The binder covers a mixed surface on a recombinase family protein from Nocardia: an exposed strand, the loop that follows it, and parts of nearby helices. All structures and binding outcomes here are computational estimates, and none has been measured.

Target sequence: MIMLTIPAAIGYVRSDISGLRQQWDEIQIRSVARRLGYTLAKTIVSGPYTENPVQRLIDTVQTREAEAVIVPSADHFDGEVPTELVAVADVITVSPEQTYARWIIPPDAPADMGSR

Starting minibinder, 93 residues: GPPRTFNFIVLNPKLNPEGLKEIATDLALRVEARVPSRRDVRPEDYQVIIEPAKRPDEPSIVYLTRRDKKTGREYRFRLVIYPNGKVIMTELN

Predicted structure:
Amino acid sequence: MIMLTIPAAIGYVRSDISGLRQQWDEIQIRSVARRLGYTLAKTIVSGPYTENPVQRLIDTVQTREAEAVIVPSADHFDGEVPTELVAVADVITVSPEQTYARWIIPPDAPADMGSR
Amino acid sequence: GPPRTFNFIVLNPKLNPEGLKEIATDLALRVEARVPSRRDVRPEDYQVIIEPAKRPDEPSIVYLTRRDKKTGREYRFRLVIYPNGKVIMTELN
């Protein structure tokens, strides 16, 4: 019998993009995670001076073995979802609700790194 | 209830028949995995029918069908796969 586990997601918010709507954006992320069947492991809040925010997000995704990142919109990535993030996780926007699917056949998929 | 529709964006899609099959089965598995009772589904569980685009600017259509081993229920999906990577998946029934 294969043990079935609930997949994890990481929320991501740019505080300077959300502004006064940040609490609402975080609520929406949690709502989407619940509806789509993820455990929301944490929500990362970045500011305008955060160094390498996408790399930090990638590191968290990999450390937490998350299958998805949930963001309010692509505006939180300056209008374009980073390809390097999609290489390691599905990226789900809340509005509009879309899933940028993780690479199905990535050209540089990590070699056997053990279980994630 | 009404048919569920899912919107995906696949970056750098491979649009040959093997690539279309891989896109379709991988996306279907992601949708199925969101339902706990359907997380044991494997790519080889699908019967796959591919209608490749006749022109490079037109979408391809992939149909997936499987039967649940526990309930006997049939699950069917239609995926419309556009050259730019947009995919519209509909769960049929």
């Amino acid at each position: 019998m294969i043990m079935l586990t609930i997949p994890a997601a990481i929320g991501y918010v740019r505080s300077d993009i959300s502004g006064l709507r940040q609490q609402w954006d975080e609520i929406q992320i949690r709502s989407v995670a619940r509806r789509l069947g993820y455990t929301l492991a944490k929500t990362i809040v970045s500011g305008p001076y955060t160094e390498n925010p996408v790399q930090r997000l990638i590191d968290t995704v990999q450390t937490r073995e998350a299958e998805a990142v949930i963001v309010p919109s692509a505006d939180h990535f300056d209008g374009e979802v980073p390809t390097e993030l999609v290489a390691v996780a599905d990226v789900i926007t809340v509005s509009p609700e879309q899933t940028y699917a993780r690479w199905i056949i990535p050209p540089d998929a990590p070699a056997d790194m053990g279980s994630r | 209830g009404p048919p569920r529709t899912f919107n995906f964006i696949v970056l750098n899609p491979k649009l040959n028949p093997e690539g279309l099959k891989e896109i379709a089965t991988d996306l279907a598995l992601r949708v199925e995995a969101r339902v706990p009772s359907r997380r044991d589904v494997r790519p080889e569980d699908y019967q796959v029918i591919i209608e490749p685009a006749k022109r490079p600017d037109e979408p391809s259509i992939v149909y997936l069908t499987r039967r649940d081993k526990k309930t006997g229920r049939e699950y069917r999906f239609r995926l419309v796969i556009y050259p730019n990577g947009k995919v519209i998946m509909t769960e049929l029934n």

The binder's first strand pairs with the target through backbone hydrogen bonds from N7 and I9 to target T99 and A101. On its first helix, R30 forms a salt bridge with target D90, and R34 rests against target L36.

## Variant 1: F8Y and E22A

With F8Y and E22A, predicted binding is much stronger than in the starting design. On the first strand, Y8 lies against target T99 as F8 did. On the first helix, E22 only grazed target I104 and I105, whereas A22 meets P106. Binder R34 also gains a hydrogen bond to the target's L36 backbone and contact with G37.

Alanine may suit the nonpolar loop better than a carboxylate, but neither mutation is tested alone. Both carry forward as the running best.

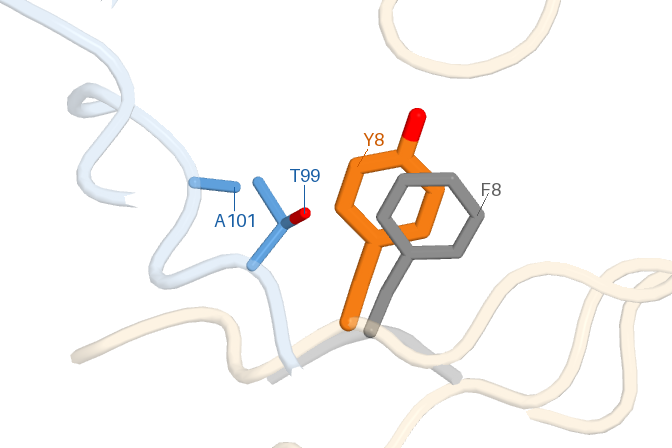
F8Y beside target T99 and A101, with the old side chain gray, the new one orange and target residues blue. These views use one predicted model apiece and draw its polar contacts as dashes; some don't hold up in repeat predictions, and the text doesn't count them.

## Variant 2: M89L

The computed binding call for M89L is essentially no change. Neither side chain at this fifth-strand position makes lasting contact with the target. Binder R34 loses target G37 and binder R39 loses target T5, at no evident cost. M89 stays.

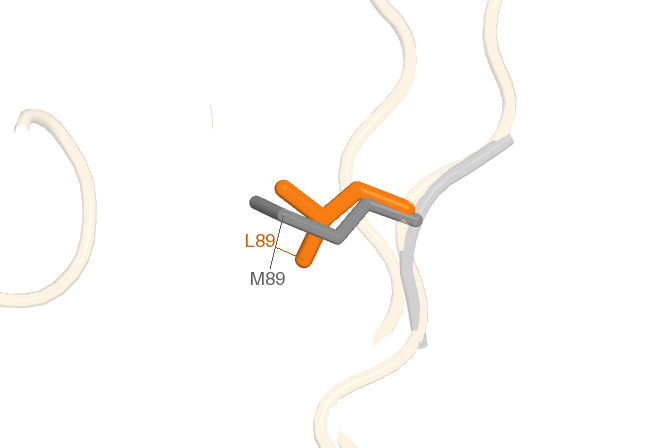
M89L, with no target residue near enough to draw.

## Variant 3: R34L

The modeled complex suggests that R34L greatly loosens binding relative to the running best. Arginine lies across target P7, L36, G37 and Y38, hydrogen bonding to Y38 and the L36 backbone. Leucine only brushes L36. Its shorter, nonpolar side chain cannot make those bonds, which probably explains the loss. R34 stays.

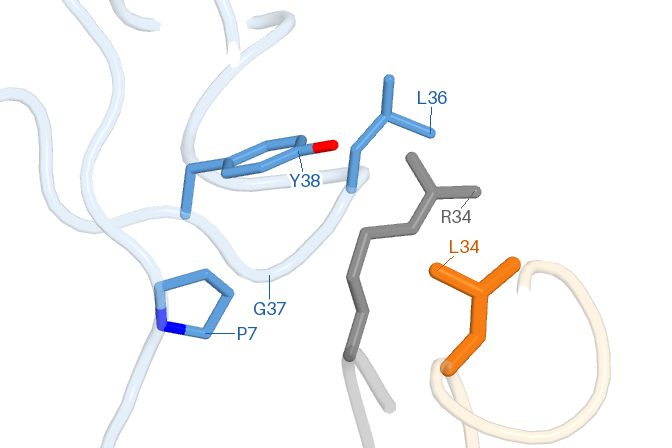
R34L with target P7, L36, G37 and Y38.

## Variant 4: R34V

If R34V is made, binding is expected to be far poorer. Valine still touches target L36 and G37 but gives up P7, Y38 and the hydrogen bonds, while binder R39 loses target L4 and T5. Nonpolar contact alone seems insufficient here, and the mutation is dropped.

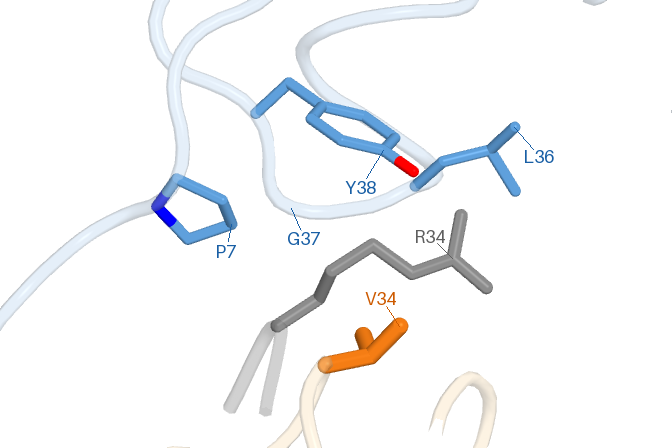
R34V with target P7, L36, G37 and Y38.

## Variant 5: R34W

Against the running best, predicted binding for R34W is judged far worse. The variant cannot be placed reliably on the target, so its contacts are unknown. A rigid indole plausibly cannot reproduce arginine's flexible reach to target L36 and Y38. R34 is retained.

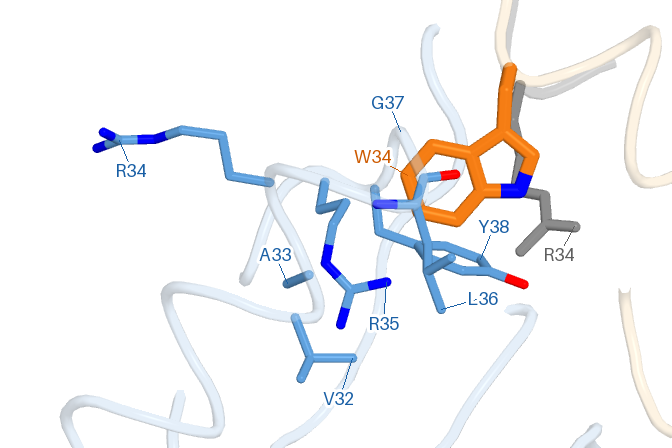
R34W laid onto the earlier design's pose, with target residues V32 through Y38.

## Variant 6: I9E

In the I9E variant, modeled binding is much weaker than in the running best. Isoleucine leans on target Y100 while its backbone pairs with T99 and A101. The glutamate variant has no dependable placement; partly burying a charge beside the aromatic ring may destabilize the pairing. I9 stays.

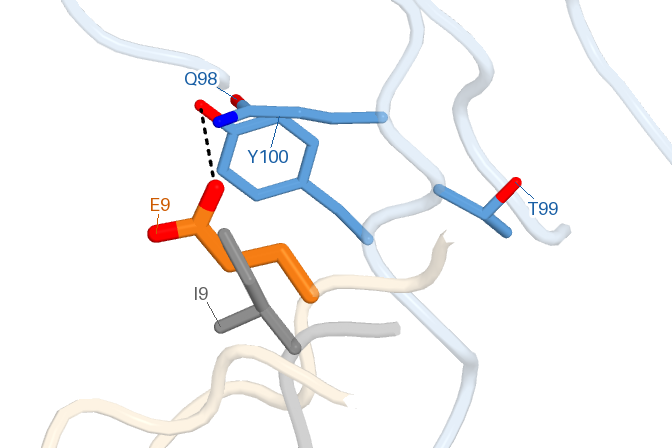
I9E with target Q98, T99 and Y100.

## Variant 7: K14R

The computed call for K14R is a large loss. In this binder loop, lysine touches target P106, whereas arginine forms a salt bridge with D108. The binder also shifts, and its V10 loses target I104. The rearrangement may cost more than the new charge pair supplies, and K14 is kept.

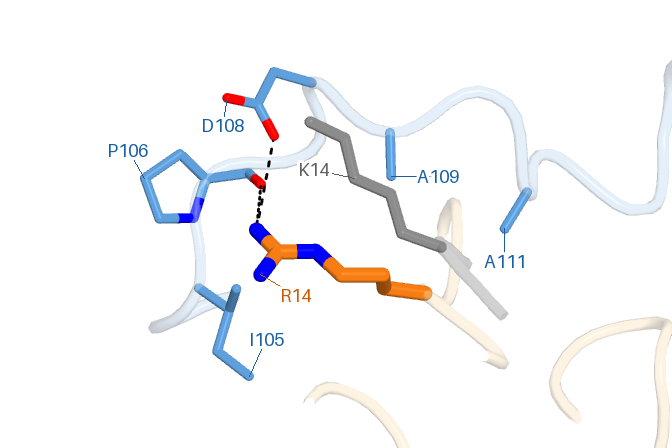
K14R with target I105, P106, D108, A109 and A111.

## Variant 8: N16Y

The modeled complex suggests that N16Y loosens binding. The loop asparagine has no persistent partner on the target, while tyrosine reaches target M113, and binder I9 adds contact with target Q98. These gains do not explain the decline. N16 stays.

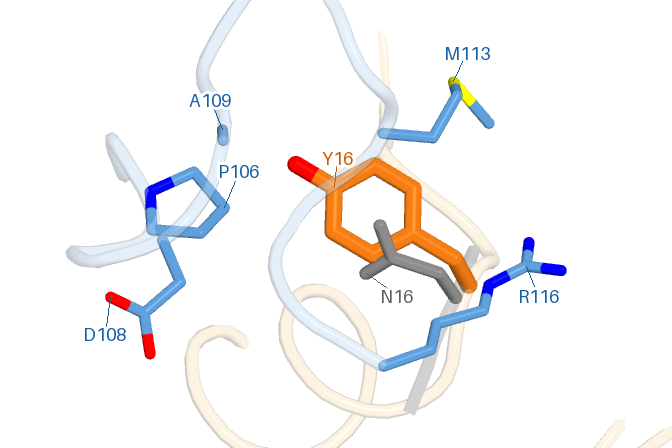
N16Y with target P106, D108, A109, M113 and R116.

## Variant 9: D26R and A33K

If D26R and A33K are made, binding is expected to be poorer. Both sit on the first helix. R26 touches target I104 as D26 did, K33 loses alanine's faint contact with target P7, and binder R39 loses target L4 and T5. Extra positive charge may be unwelcome on a helix that passes target R102, but the two effects cannot be separated. Neither mutation is kept.

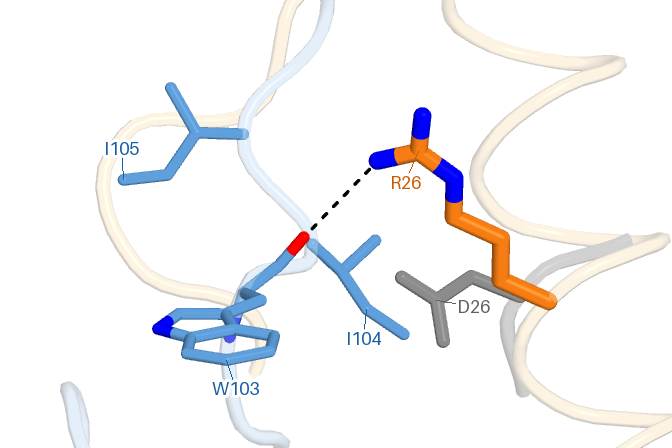
D26R with target W103, I104 and I105.

## Variant 10: R34D

Compared with the running best, R34D is judged far worse in predicted binding. No trustworthy arrangement of the complex emerges. Aspartate is short and cannot donate hydrogen bonds as arginine does, so it probably fails to engage target L36 and Y38. R34 stays.

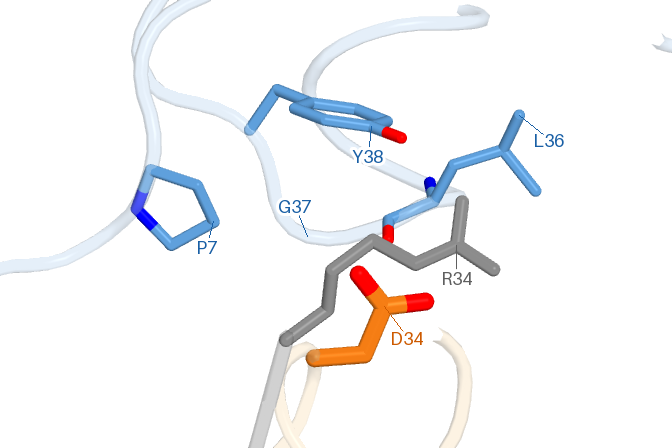
R34D laid onto the earlier design's pose, with target P7, L36, G37 and Y38.

## Variant 11: N7Q

In the N7Q variant, computed binding is much weaker than in the running best. Glutamine keeps the first strand's backbone bond to target T99 and adds contact with Q98. Binder A22 gains target I105, while binder R34 and R39 lose target G37 and T5 respectively. Similar losses are harmless with M89L, so the contacts leave this drop unexplained. N7 is retained.

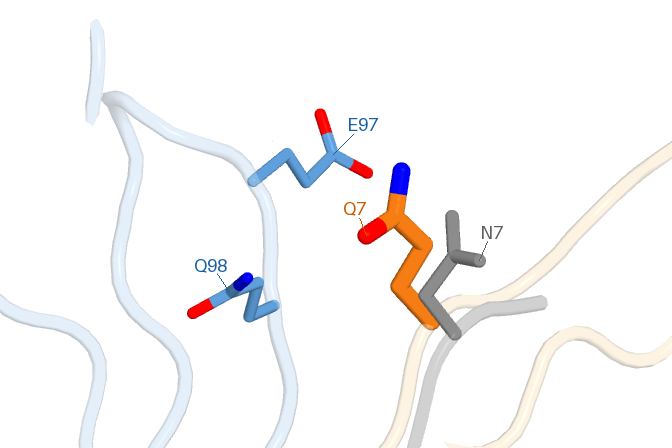
N7Q with target E97 and Q98.

## Variant 12: R30K

The predicted binding call for R30K is a gain. Like arginine, lysine forms a salt bridge with target D90 and a hydrogen bond to the R102 backbone, and remains near R102's positive charge. Its side chain now lies against target A101 and I104 instead of R102.

The binder shifts: its I9, V10 and L11 gain target Q98, W103 and T83 respectively, while V10 leaves target I104 and R34 loses packing against target L36 and G37. The slimmer cation may let the first strand settle better while preserving the charge pair. K30 joins the running best.

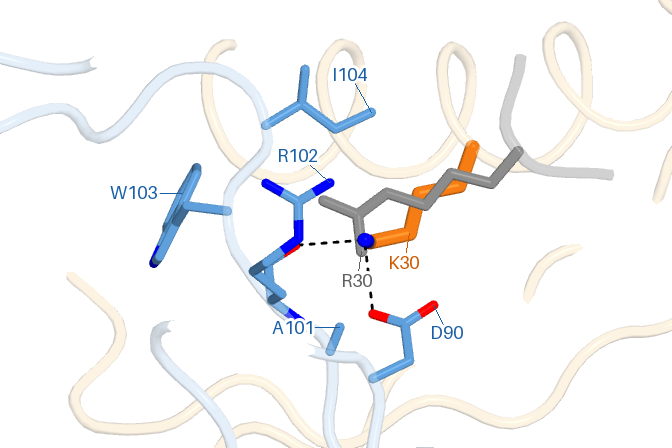
R30K with target D90, A101, R102, W103 and I104.

## Variant 13: I9Y

The modeled complex suggests that I9Y loosens binding versus the new running best. Tyrosine preserves the backbone bonds to target T99 and A101 and the contact with Y100, but loses Q98. A compact, branched side chain, which also favors strand conformation, seems to fit better. I9 stays.

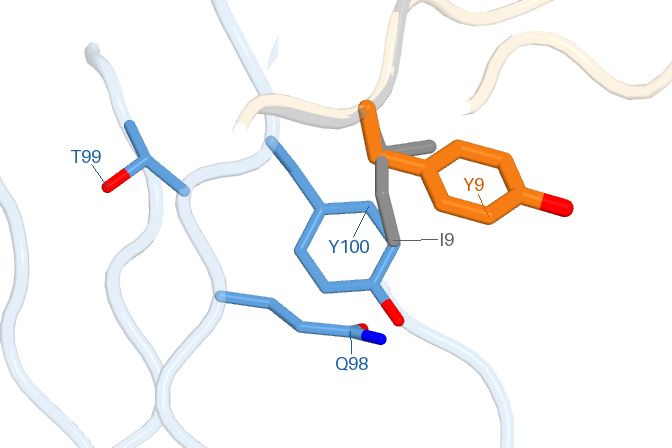
I9Y with target Q98, T99 and Y100.

## Variant 14: K30F

If K30F is made, binding is expected to be far poorer. The binder's position becomes uncertain. Phenylalanine can neither pair with target D90 nor donate a side-chain hydrogen bond to the R102 backbone, a likely reason for the loss. K30 is kept.

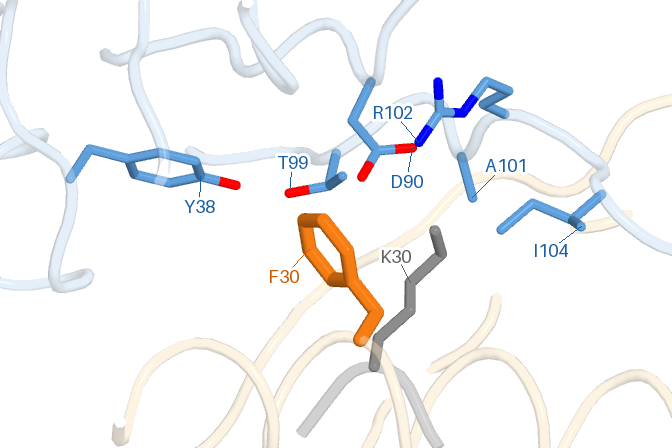
K30F with target Y38, D90, T99, A101, R102 and I104.

## Variant 15: L29R and K30E

Against the running best, predicted binding with L29R and K30E is judged far worse, and no reliable complex emerges. On the first helix, L29 had only skimmed target I104 and I105, while K30 paired with D90. Repulsion between E30 and target D90 is a plausible cause, though R29 may contribute. Both mutations are dropped.

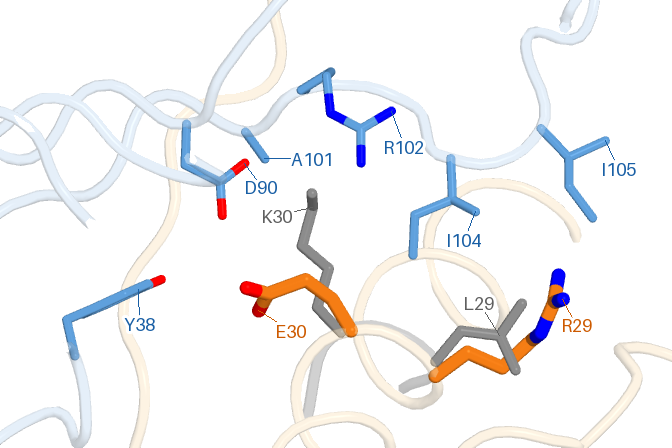
K30E and L29R laid onto the earlier design's pose, with target Y38, D90, A101, R102, I104 and I105.

## Variant 16: P36N

In the P36N variant, modeled binding is stronger than in the running best. Proline touches target L4, whereas asparagine has no consistent target contact, so the contacts do not explain the gain. Removing proline might relax the first helix near binder R34. N36 carries forward.

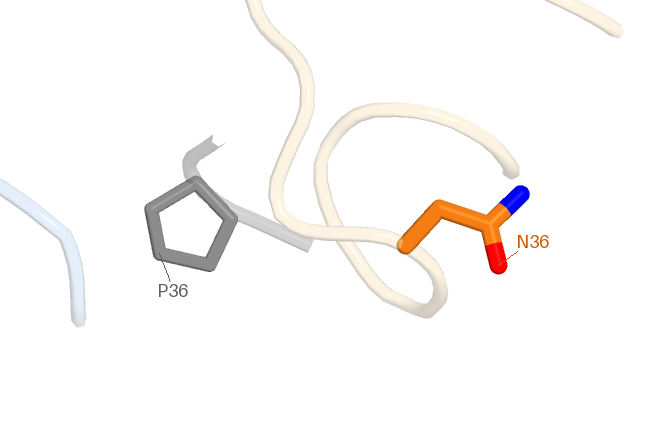
P36N, with the old binder laid onto the new pose and no target residue near enough to draw.

## The resulting design

The best design combines F8Y, E22A, R30K and P36N. It is predicted to bind far better than the start, with a confidently modeled interface.

Final sequence: GPPRTFNYIVLNPKLNPEGLKAIATDLALKVEARVNSRRDVRPEDYQVIIEPAKRPDEPSIVYLTRRDKKTGREYRFRLVIYPNGKVIMTELN

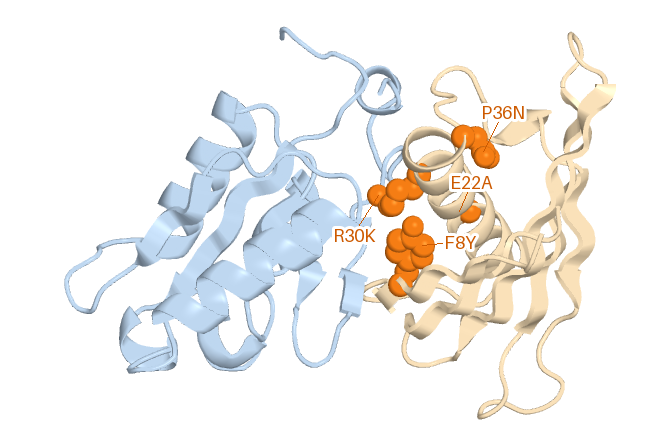
The whole final complex, with the target pale blue, the binder pale orange and side chains that differ from the start as orange spheres.

The predictions favor a binder strand paired with target T99 and A101, with isoleucine at position 9 against target Q98 and Y100, rather than glutamate or tyrosine. On the helix, they favor a cation at position 30 for target D90, preferably lysine, and arginine at 34 to hydrogen bond with target Y38 and the L36 backbone. Binder V10, A22, I23, D26, L29 and P43 cover the target's nonpolar W103 to I105 stretch. Y8 and A22 are supported only as a pair, and asparagine is preferred to proline at 36.

The predictions disfavor nonpolar, aromatic or acidic replacements at binder position 34, and loss of the positive charge at 30. They also argue against pairing D26R with A33K and against enlarging N7, K14 or N16, where new contacts come with weaker predicted binding.